User: A lone tryptophan stands out in the helix near the N-terminus of this target, a DUF3060 domain-containing protein from Mycobacterium yunnanensis. I want to follow mutations in a 69-residue minibinder against it.

Target: MHVRSWRLLVAAMGATVLAGCSDSGAPTVTAGSSGVQVEIANTINYGSVGTTTEIDCADGKSLTVGGSNNTLQVKGRCTNVNVGGADNKLTFAEITDALNVVGLNNTVSYSAGQPRVEDTGAGNSIRRG

Starting binder: SKEEMEEFLKKLFKEVRKRVKTKKEAEEAGAEIQLELVLALGKNSKEIIQMFQKFHPKLLIEYQEKENQ

Folding the sequences together gives this model.
């Protein structure tokens, strides 16, 4: 068994913790070239790796970046932003409520908004403008 | 519970360490695992994804340091 079968591993190891999940409220899944984007409960979960793309928070969606080596132009009004992963370069038009960066070597900038900013990671760079 | 989720993630990353040899492989594994957690739990995935994002960068640091040696 090779490492590419993570779906089976997660299911096998997580049966007790993950049990009881229903198929109701199905997420919006966008499969990409090296990863995925999944939107659930007005939150975009971006898990791609090595991409250059544009993400749209539209009118108040939240964004969670768990992938790495991405260069993302984020438009729209983002409410809560959480940045994990490594070596991402993120440019936001607007962040309104919170920006939390917990990953490694991420570069984050935003042009508008006055979010609460917290950096608990390592090597991250966060600026306005 | 939060403790059960943390134990699950620790075991999961232990298995990842056994199977992954490079930082690039660790990044790809992390992205796939995050997707599987979101798909399996839907609306209930928020807490475990937040915990996942605390463990994954630590793993990436380990592999980055191995590549620098």
């Amino acid at each position: 068994m090779h490492v590419r079968s993570w779906r089976l591993l997660v299911a096998a190891m997580g049966a007790t913790v993950l049990a009881g999940c229903s198929d109701s409220g199905a997420p919006t899944v966008t499969a990409g070239s090296s990863g995925v984007q999944v939107e659930i409960a007005n939150t975009i979960n971006y898990g791609s790796v090595g991409t250059t793309t544009e993400i749209d928070c539209a009118d108040g969606k939240s964004l969670t970046v768990g992938g790495s080596n991405n260069t993302l132009q984020v438009k729209g009004r983002c409410t809560n932003v959480n940045v994990g992963g490594a070596d991402n370069k993120l440019t936001f038009a607007e962040i309104t409520d919170a920006l939390n960066v917990v990953g490694l070597n991420n570069t984050v900038s935003y042009s508008a908004g006055q979010p609460r900013v917290e950096d608990t990671g390592a090597g991250n760079s966060i600026r306005r403008g | 519970s939060k403790e059960e989720m943390e134990e699950f993630l620790k075991k999961l990353f232990k298995e990842v360490r056994k199977r992954v040899k490079t930082k690039k492989e660790a990044e790809e594994a992390g992205a796939e695992i995050q997707l599987e957690l979101v798909l399996a739990l839907g609306k209930n995935s928020k807490e475990i994804i937040q915990m996942f994002q605390k463990f994954h960068p630590k793993l990436l640091i380990e592999y980055q340091e191995k590549e620098n040696q």

Expert: That tryptophan is W6. Every structure and outcome here is computed, and none is measured. Each mutant is compared with the parent sequence, the best binder so far, which initially has no reliable pose on the target.

User: Claim: I61K, in the binder's third helix, improves on the parent sequence. Agree or disagree?

Expert: Disagree; predicted binding is worse. A hydrophobic side chain becomes charged, but neither version docks convincingly, so contacts cannot explain the drop.

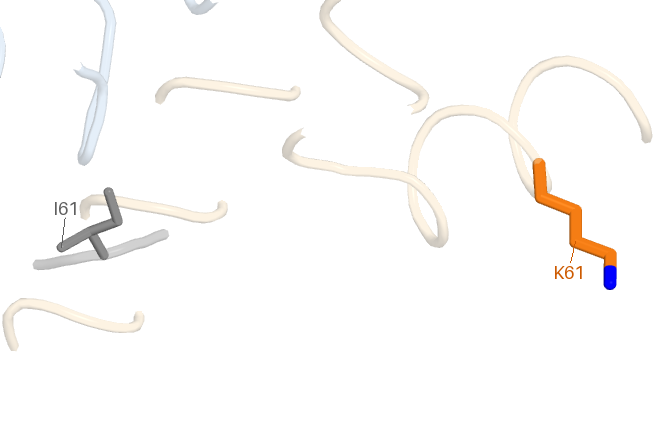
I61K, with the old binder laid onto the new pose, shows the old side chain in gray and the new in orange, with no target residue (blue in close-ups) near enough to draw. Each close-up shows one of several predicted models, with close polar atoms joined by dashes; the discussion ignores those that don't recur across predictions.

User: What does R19H+E28M+Q53A do to binding?

Expert: It impairs predicted binding. Each helix loses a charged or polar side chain, and placement stays uncertain, so no single mutation can be blamed.

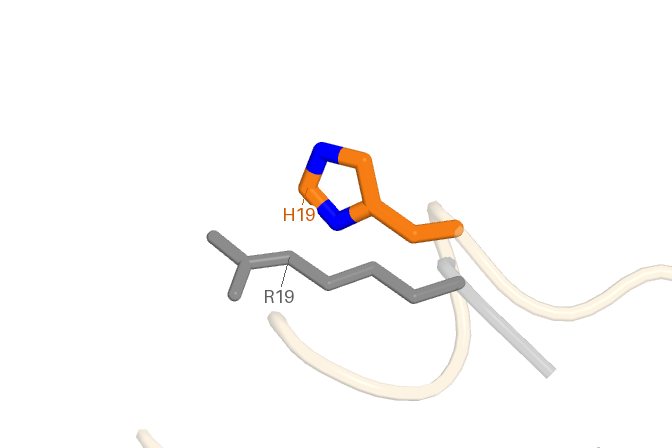
R19H is shown with the old binder laid onto the new pose and no target residue close enough to draw.

User: True or false: with E28Y, the binder no longer binds as well as the parent sequence.

Expert: True, it is predicted to bind less well. Swapping an acid for an aromatic ring in the second helix yields no dependable pose to interpret.

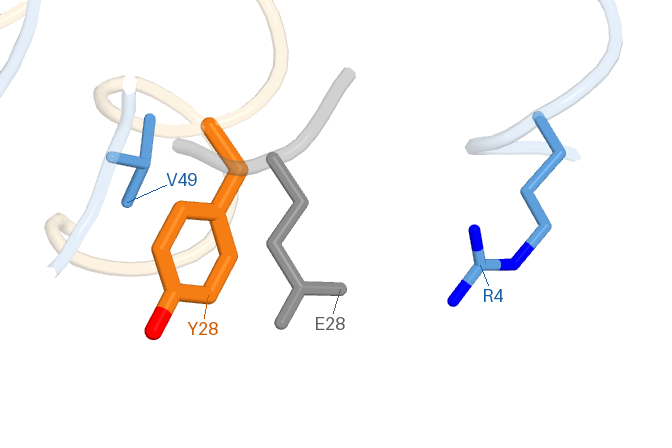
E28Y is shown with target R4 and V49.

User: Would you expect K43E to destabilise the complex?

Expert: No, the complex is likely stabilised. The binder now adopts a defined pose, with E43, in a loop, resting against target I40 and A41. Neither is charged, so the contacts don't explain why reversing the charge helps. K43E joins the parent sequence.

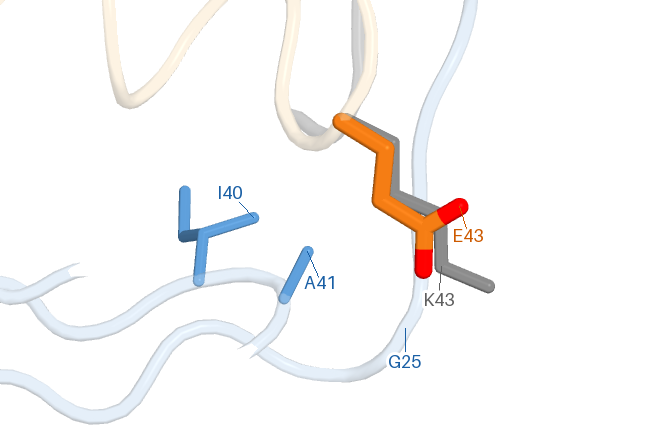
K43E is shown with target G25, I40 and A41.

User: Claim: the L12K mutant is a better binder. Agree or disagree?

Expert: Disagree; predicted binding is far worse. L12, in the binder's first helix, lies against target L9 and M13, and with lysine the pose becomes unreliable. That greasy patch probably cannot accommodate a charge.

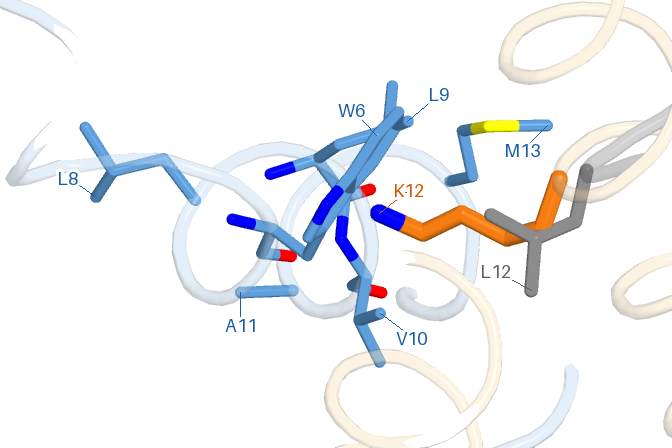
L12K is laid onto the earlier design's pose, with target W6, L8, L9, V10, A11 and M13.

User: Explain what Q34F does to binding.

Expert: It greatly enhances predicted binding. In the second helix, glutamine only grazes target Y46, T64, V65 and G66, whereas phenylalanine settles against N45, Y46, G47, T64 and G66. Glycines leave the backbone exposed, plausibly making a good seat for a flat ring. Binder L35 loses contact with target V36, but Q34F is carried forward.

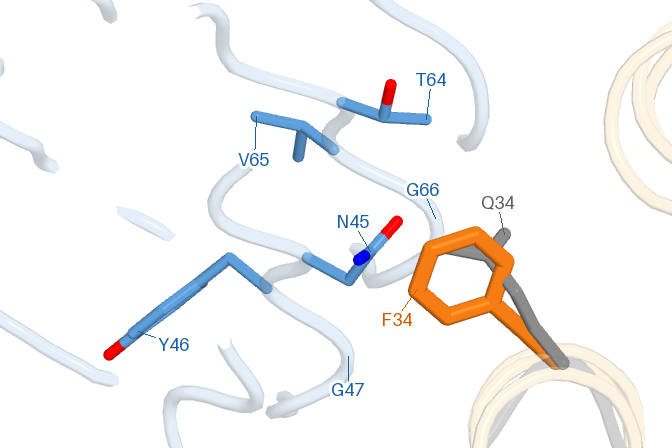
Q34F is shown with target N45, Y46, G47, T64, V65 and G66.

User: True or false: A40E+P57L+I61K weakens binding.

Expert: False; predicted binding improves. In the second helix, E40 presses on target L18, which alanine only brushed. In the third, L57 trades proline's contact with target V102 for L104 and G121, retaining G103, while K61 keeps target A122 but loses L104. Binder Q53 also gains a hydrogen bond to target N82.

Replacing proline may steady the helix, but no mutation earns individual credit. All three are kept, including I61K, which fared worse alone in the starting binder.

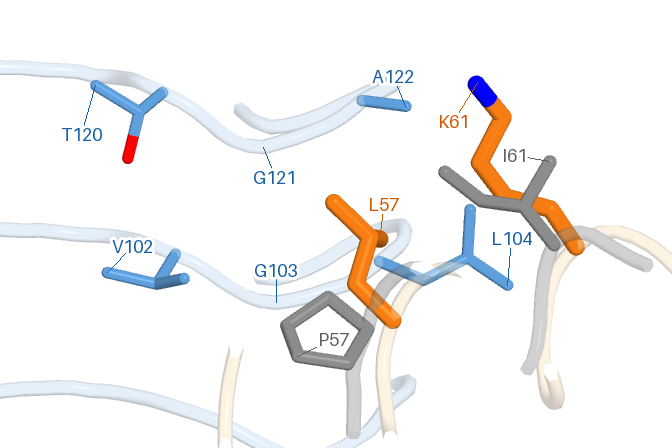
P57L and I61K are shown with target V102, G103, L104, T120, G121 and A122.

User: Would you expect E15D to destabilise the complex?

Expert: No, stability likely stays about the same. Glutamate in the first helix leans on target L9 and M13, while the shorter aspartate just skims them and W6. Binder I33 and E40 also lose contact with target V10 and L18, respectively, at little apparent cost. The parent sequence keeps E15.

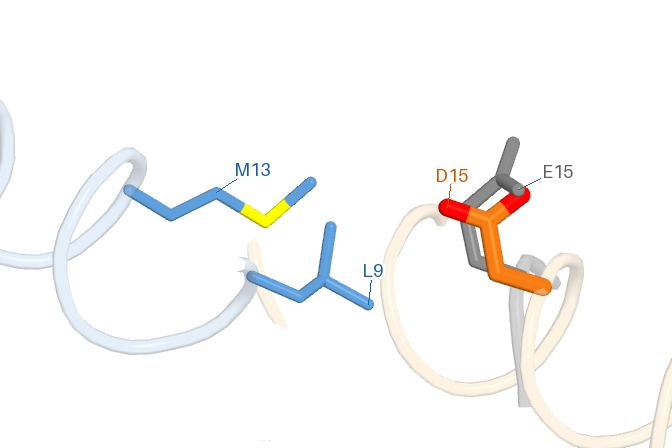
E15D is shown with target L9 and M13.

User: Claim: I33M binds better than the parent sequence. Agree or disagree?

Expert: Disagree; the predictions are about equal. Both side chains cover target W6 and V10 from the second helix, suggesting that either hydrophobic shape serves. Binder L37 gains target V10 while binder E15 loses target L9. I33 stays.

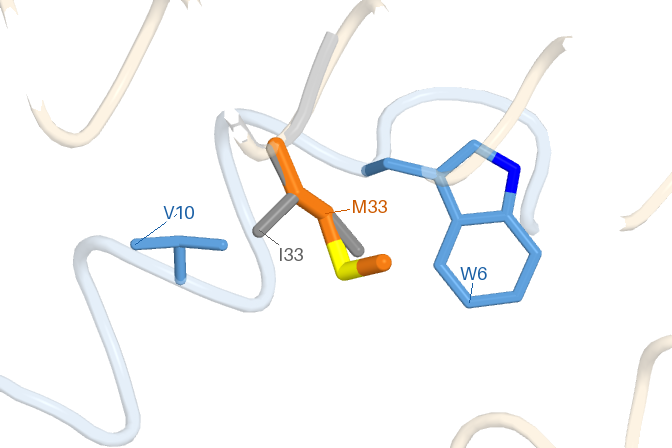
I33M is shown with target W6 and V10.

User: What does K61L do to binding?

Expert: It leaves predicted binding essentially unchanged. Leucine keeps lysine's contact with target A122 and adds L104, yet the extra hydrophobic contact brings no clear benefit. K61 remains.

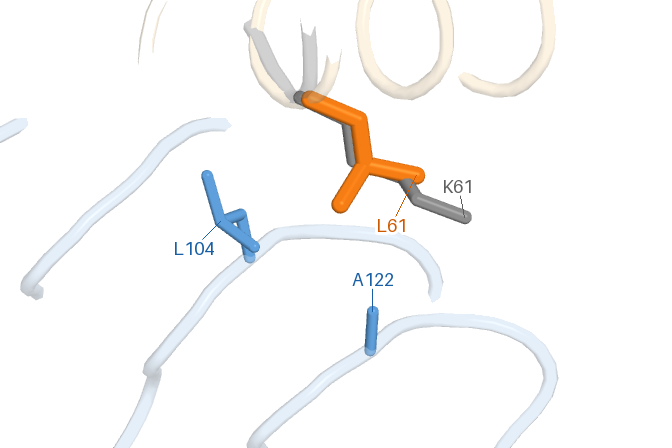
K61L is shown with target L104 and A122.

User: True or false: with K11R+A29S+E43Y, the binder no longer binds as well.

Expert: True, and the predicted loss is large. Binder position 11 still only grazes target M13, and position 29 still meets W6, though with a more polar side chain. Y43 gives up glutamate's contact with target A41 and finds no stable replacement. Binder Q53 gains contact with target G84 but loses its hydrogen bond to N82. The loop change is a plausible culprit, but it is not isolated.

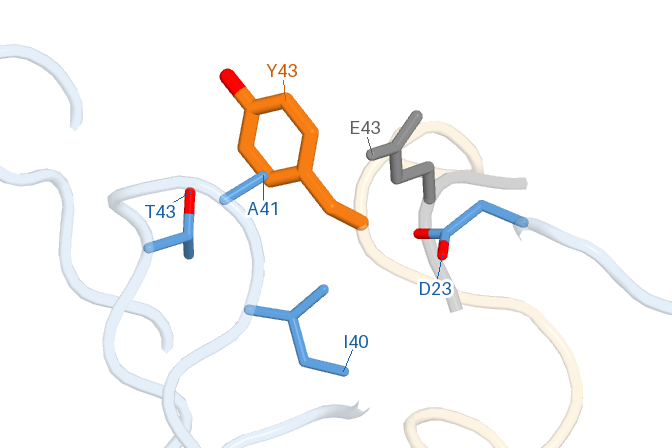
E43Y is shown with target D23, I40, A41 and T43.

User: Would you expect F8N+L35K+L60K to destabilise the complex?

Expert: Yes, it is likely much less stable. In the parent sequence, F8 covers target M13, G14 and V17, L35 meets target G47, and L60 lies on target G85 and A86. With polar or charged replacements, no trustworthy pose remains. Losing hydrophobic packing from every helix is the probable cause, though each mutation's share is unknown.

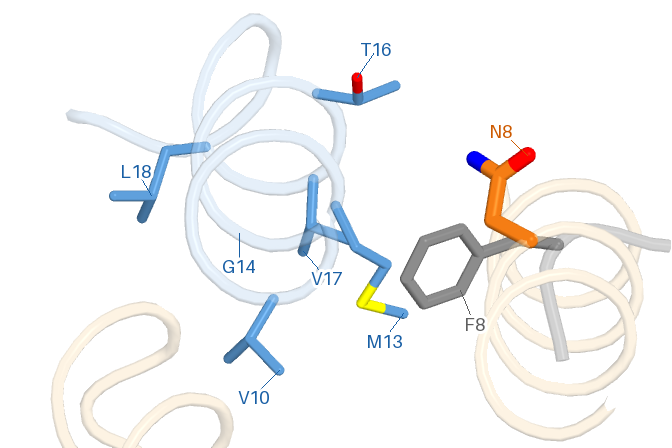
F8N is shown with target V10, M13, G14, T16, V17 and L18.

User: Claim: E43S+Q53F+L57A is a better binder. Agree or disagree?

Expert: Disagree; it is predicted to be about equal. F53 gives up glutamine's hydrogen bonds to target N82 and the V65 backbone, instead spreading over T64, G66, N82, V83, G84 and V102. A57 retains only target G103, and S43 lightly touches target D23, I40 and A41. Binder Q50 picks up a hydrogen bond to N82. Gains may offset losses, and the parent sequence stands.

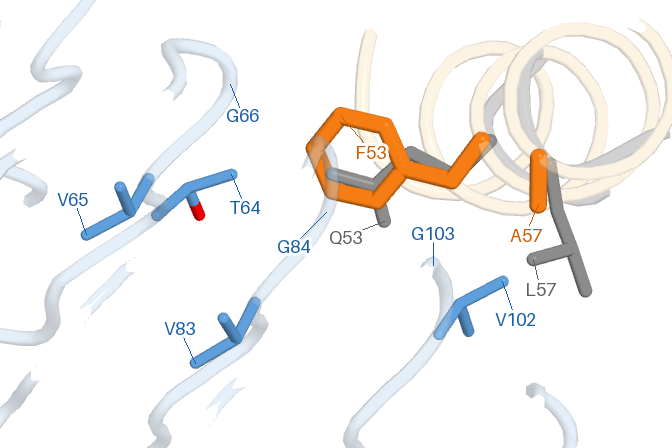
Q53F and L57A are shown with target T64, V65, G66, V83, G84, V102 and G103.

User: Explain what F34Q does to binding.

Expert: It impairs predicted binding. The ring's packing on target N45, Y46, G47, T64 and G66 gives way to glancing contact with T64, V65 and G66, and binder Q53 loses its hydrogen bond to the V65 backbone. This reversal supports the value of F34, which stays.

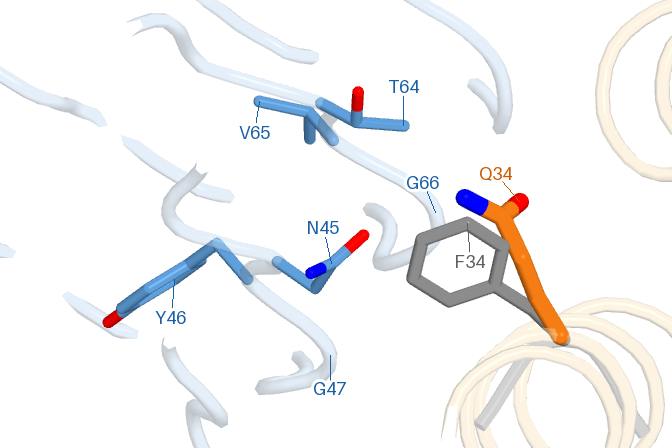
F34Q is shown with target N45, Y46, G47, T64, V65 and G66.

User: True or false: V38I weakens binding.

Expert: False; it is predicted to bind about as well. The valine in the binder's second helix meets the target's own V38 and N45, and isoleucine also reaches I40. There seems to be room for an extra methyl group but little reward, so valine stays.

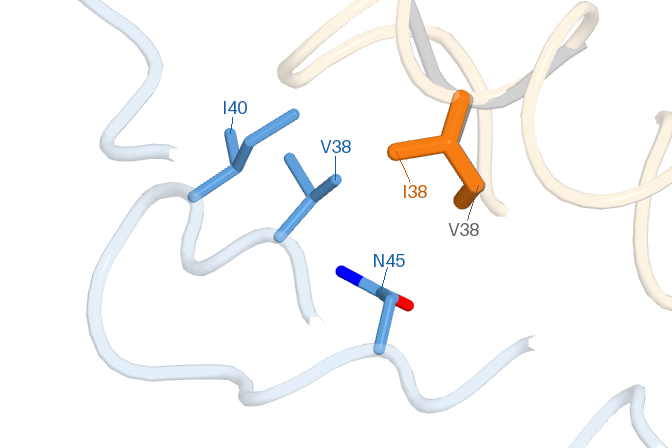
Binder V38I is shown with target V38, I40 and N45.

User: Would you expect L12M+E32L+E43F to destabilise the complex?

Expert: Yes, the predicted destabilisation is large. Leucine at binder position 12 nestles against target L9, V10 and M13, whereas methionine barely reaches V10 and M13. L32 keeps glutamate's contacts with target V3 and W6. F43 moves from target A41 to L18, which binder E40 no longer touches, and the hydrogen bond to target N82 passes from binder Q53 to Q50. Looser packing at 12 or the rearranged loop could be responsible; this mutant cannot separate them.

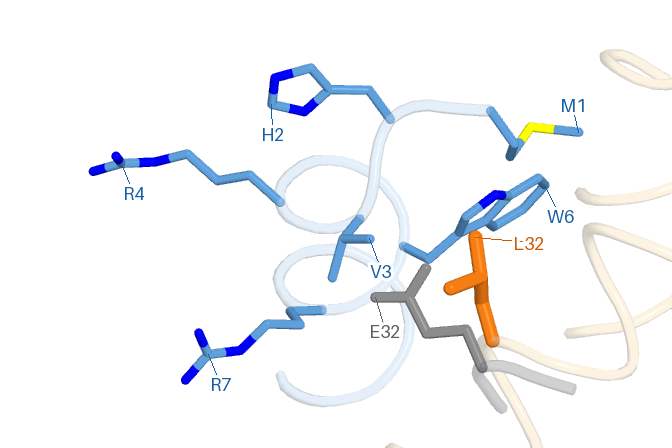
E32L is shown with target M1, H2, V3, R4, W6 and R7.

User: Which design comes out best, and what does this target want?

Expert: The best carries Q34F+A40E+K43E+P57L+I61K, with a confidently modelled interface and far better predicted binding than the start.

Final binder: SKEEMEEFLKKLFKEVRKRVKTKKEAEEAGAEIFLELVLELGENSKEIIQMFQKFHLKLLKEYQEKENQ

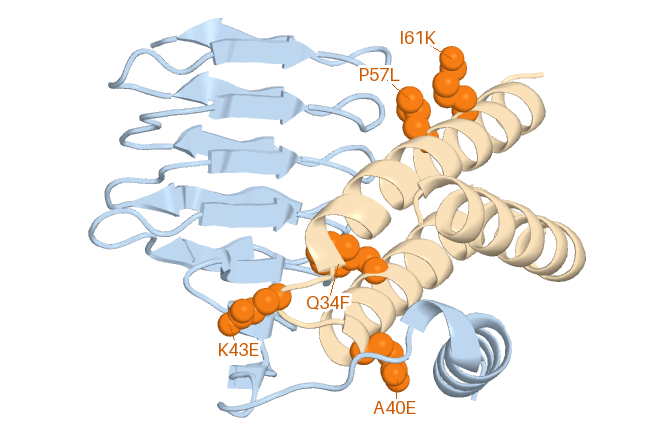
The final complex shows the target in pale blue, the binder in pale orange, and side chains that differ from the start as orange spheres.

The predictions favor a hydrophobic face against the target's N-terminal helix: binder F8 and L12 around M13, and isoleucine or methionine at 33 against W6 and V10. They most clearly favor phenylalanine at 34, on the surface around target Y46, G47 and G66. Binder L35, L57 and L60 extend the packing over glycine-containing loops, though none is changed alone.

Polar contacts complete the model: binder K23 and E36 form salt bridges with target D87 and R7, and binder Q53 and Q64 hydrogen-bond to target N82 and N105. Binder positions 15, 38 and 61 tolerate the alternatives tried in the docked binder, and glutamate is preferred to lysine at 43.

The predictions argue against lysine at 12, glutamine at 34, and making 8, 35 and 60 polar together. Aromatic residues at 43 also look risky, although they appear only alongside other mutations.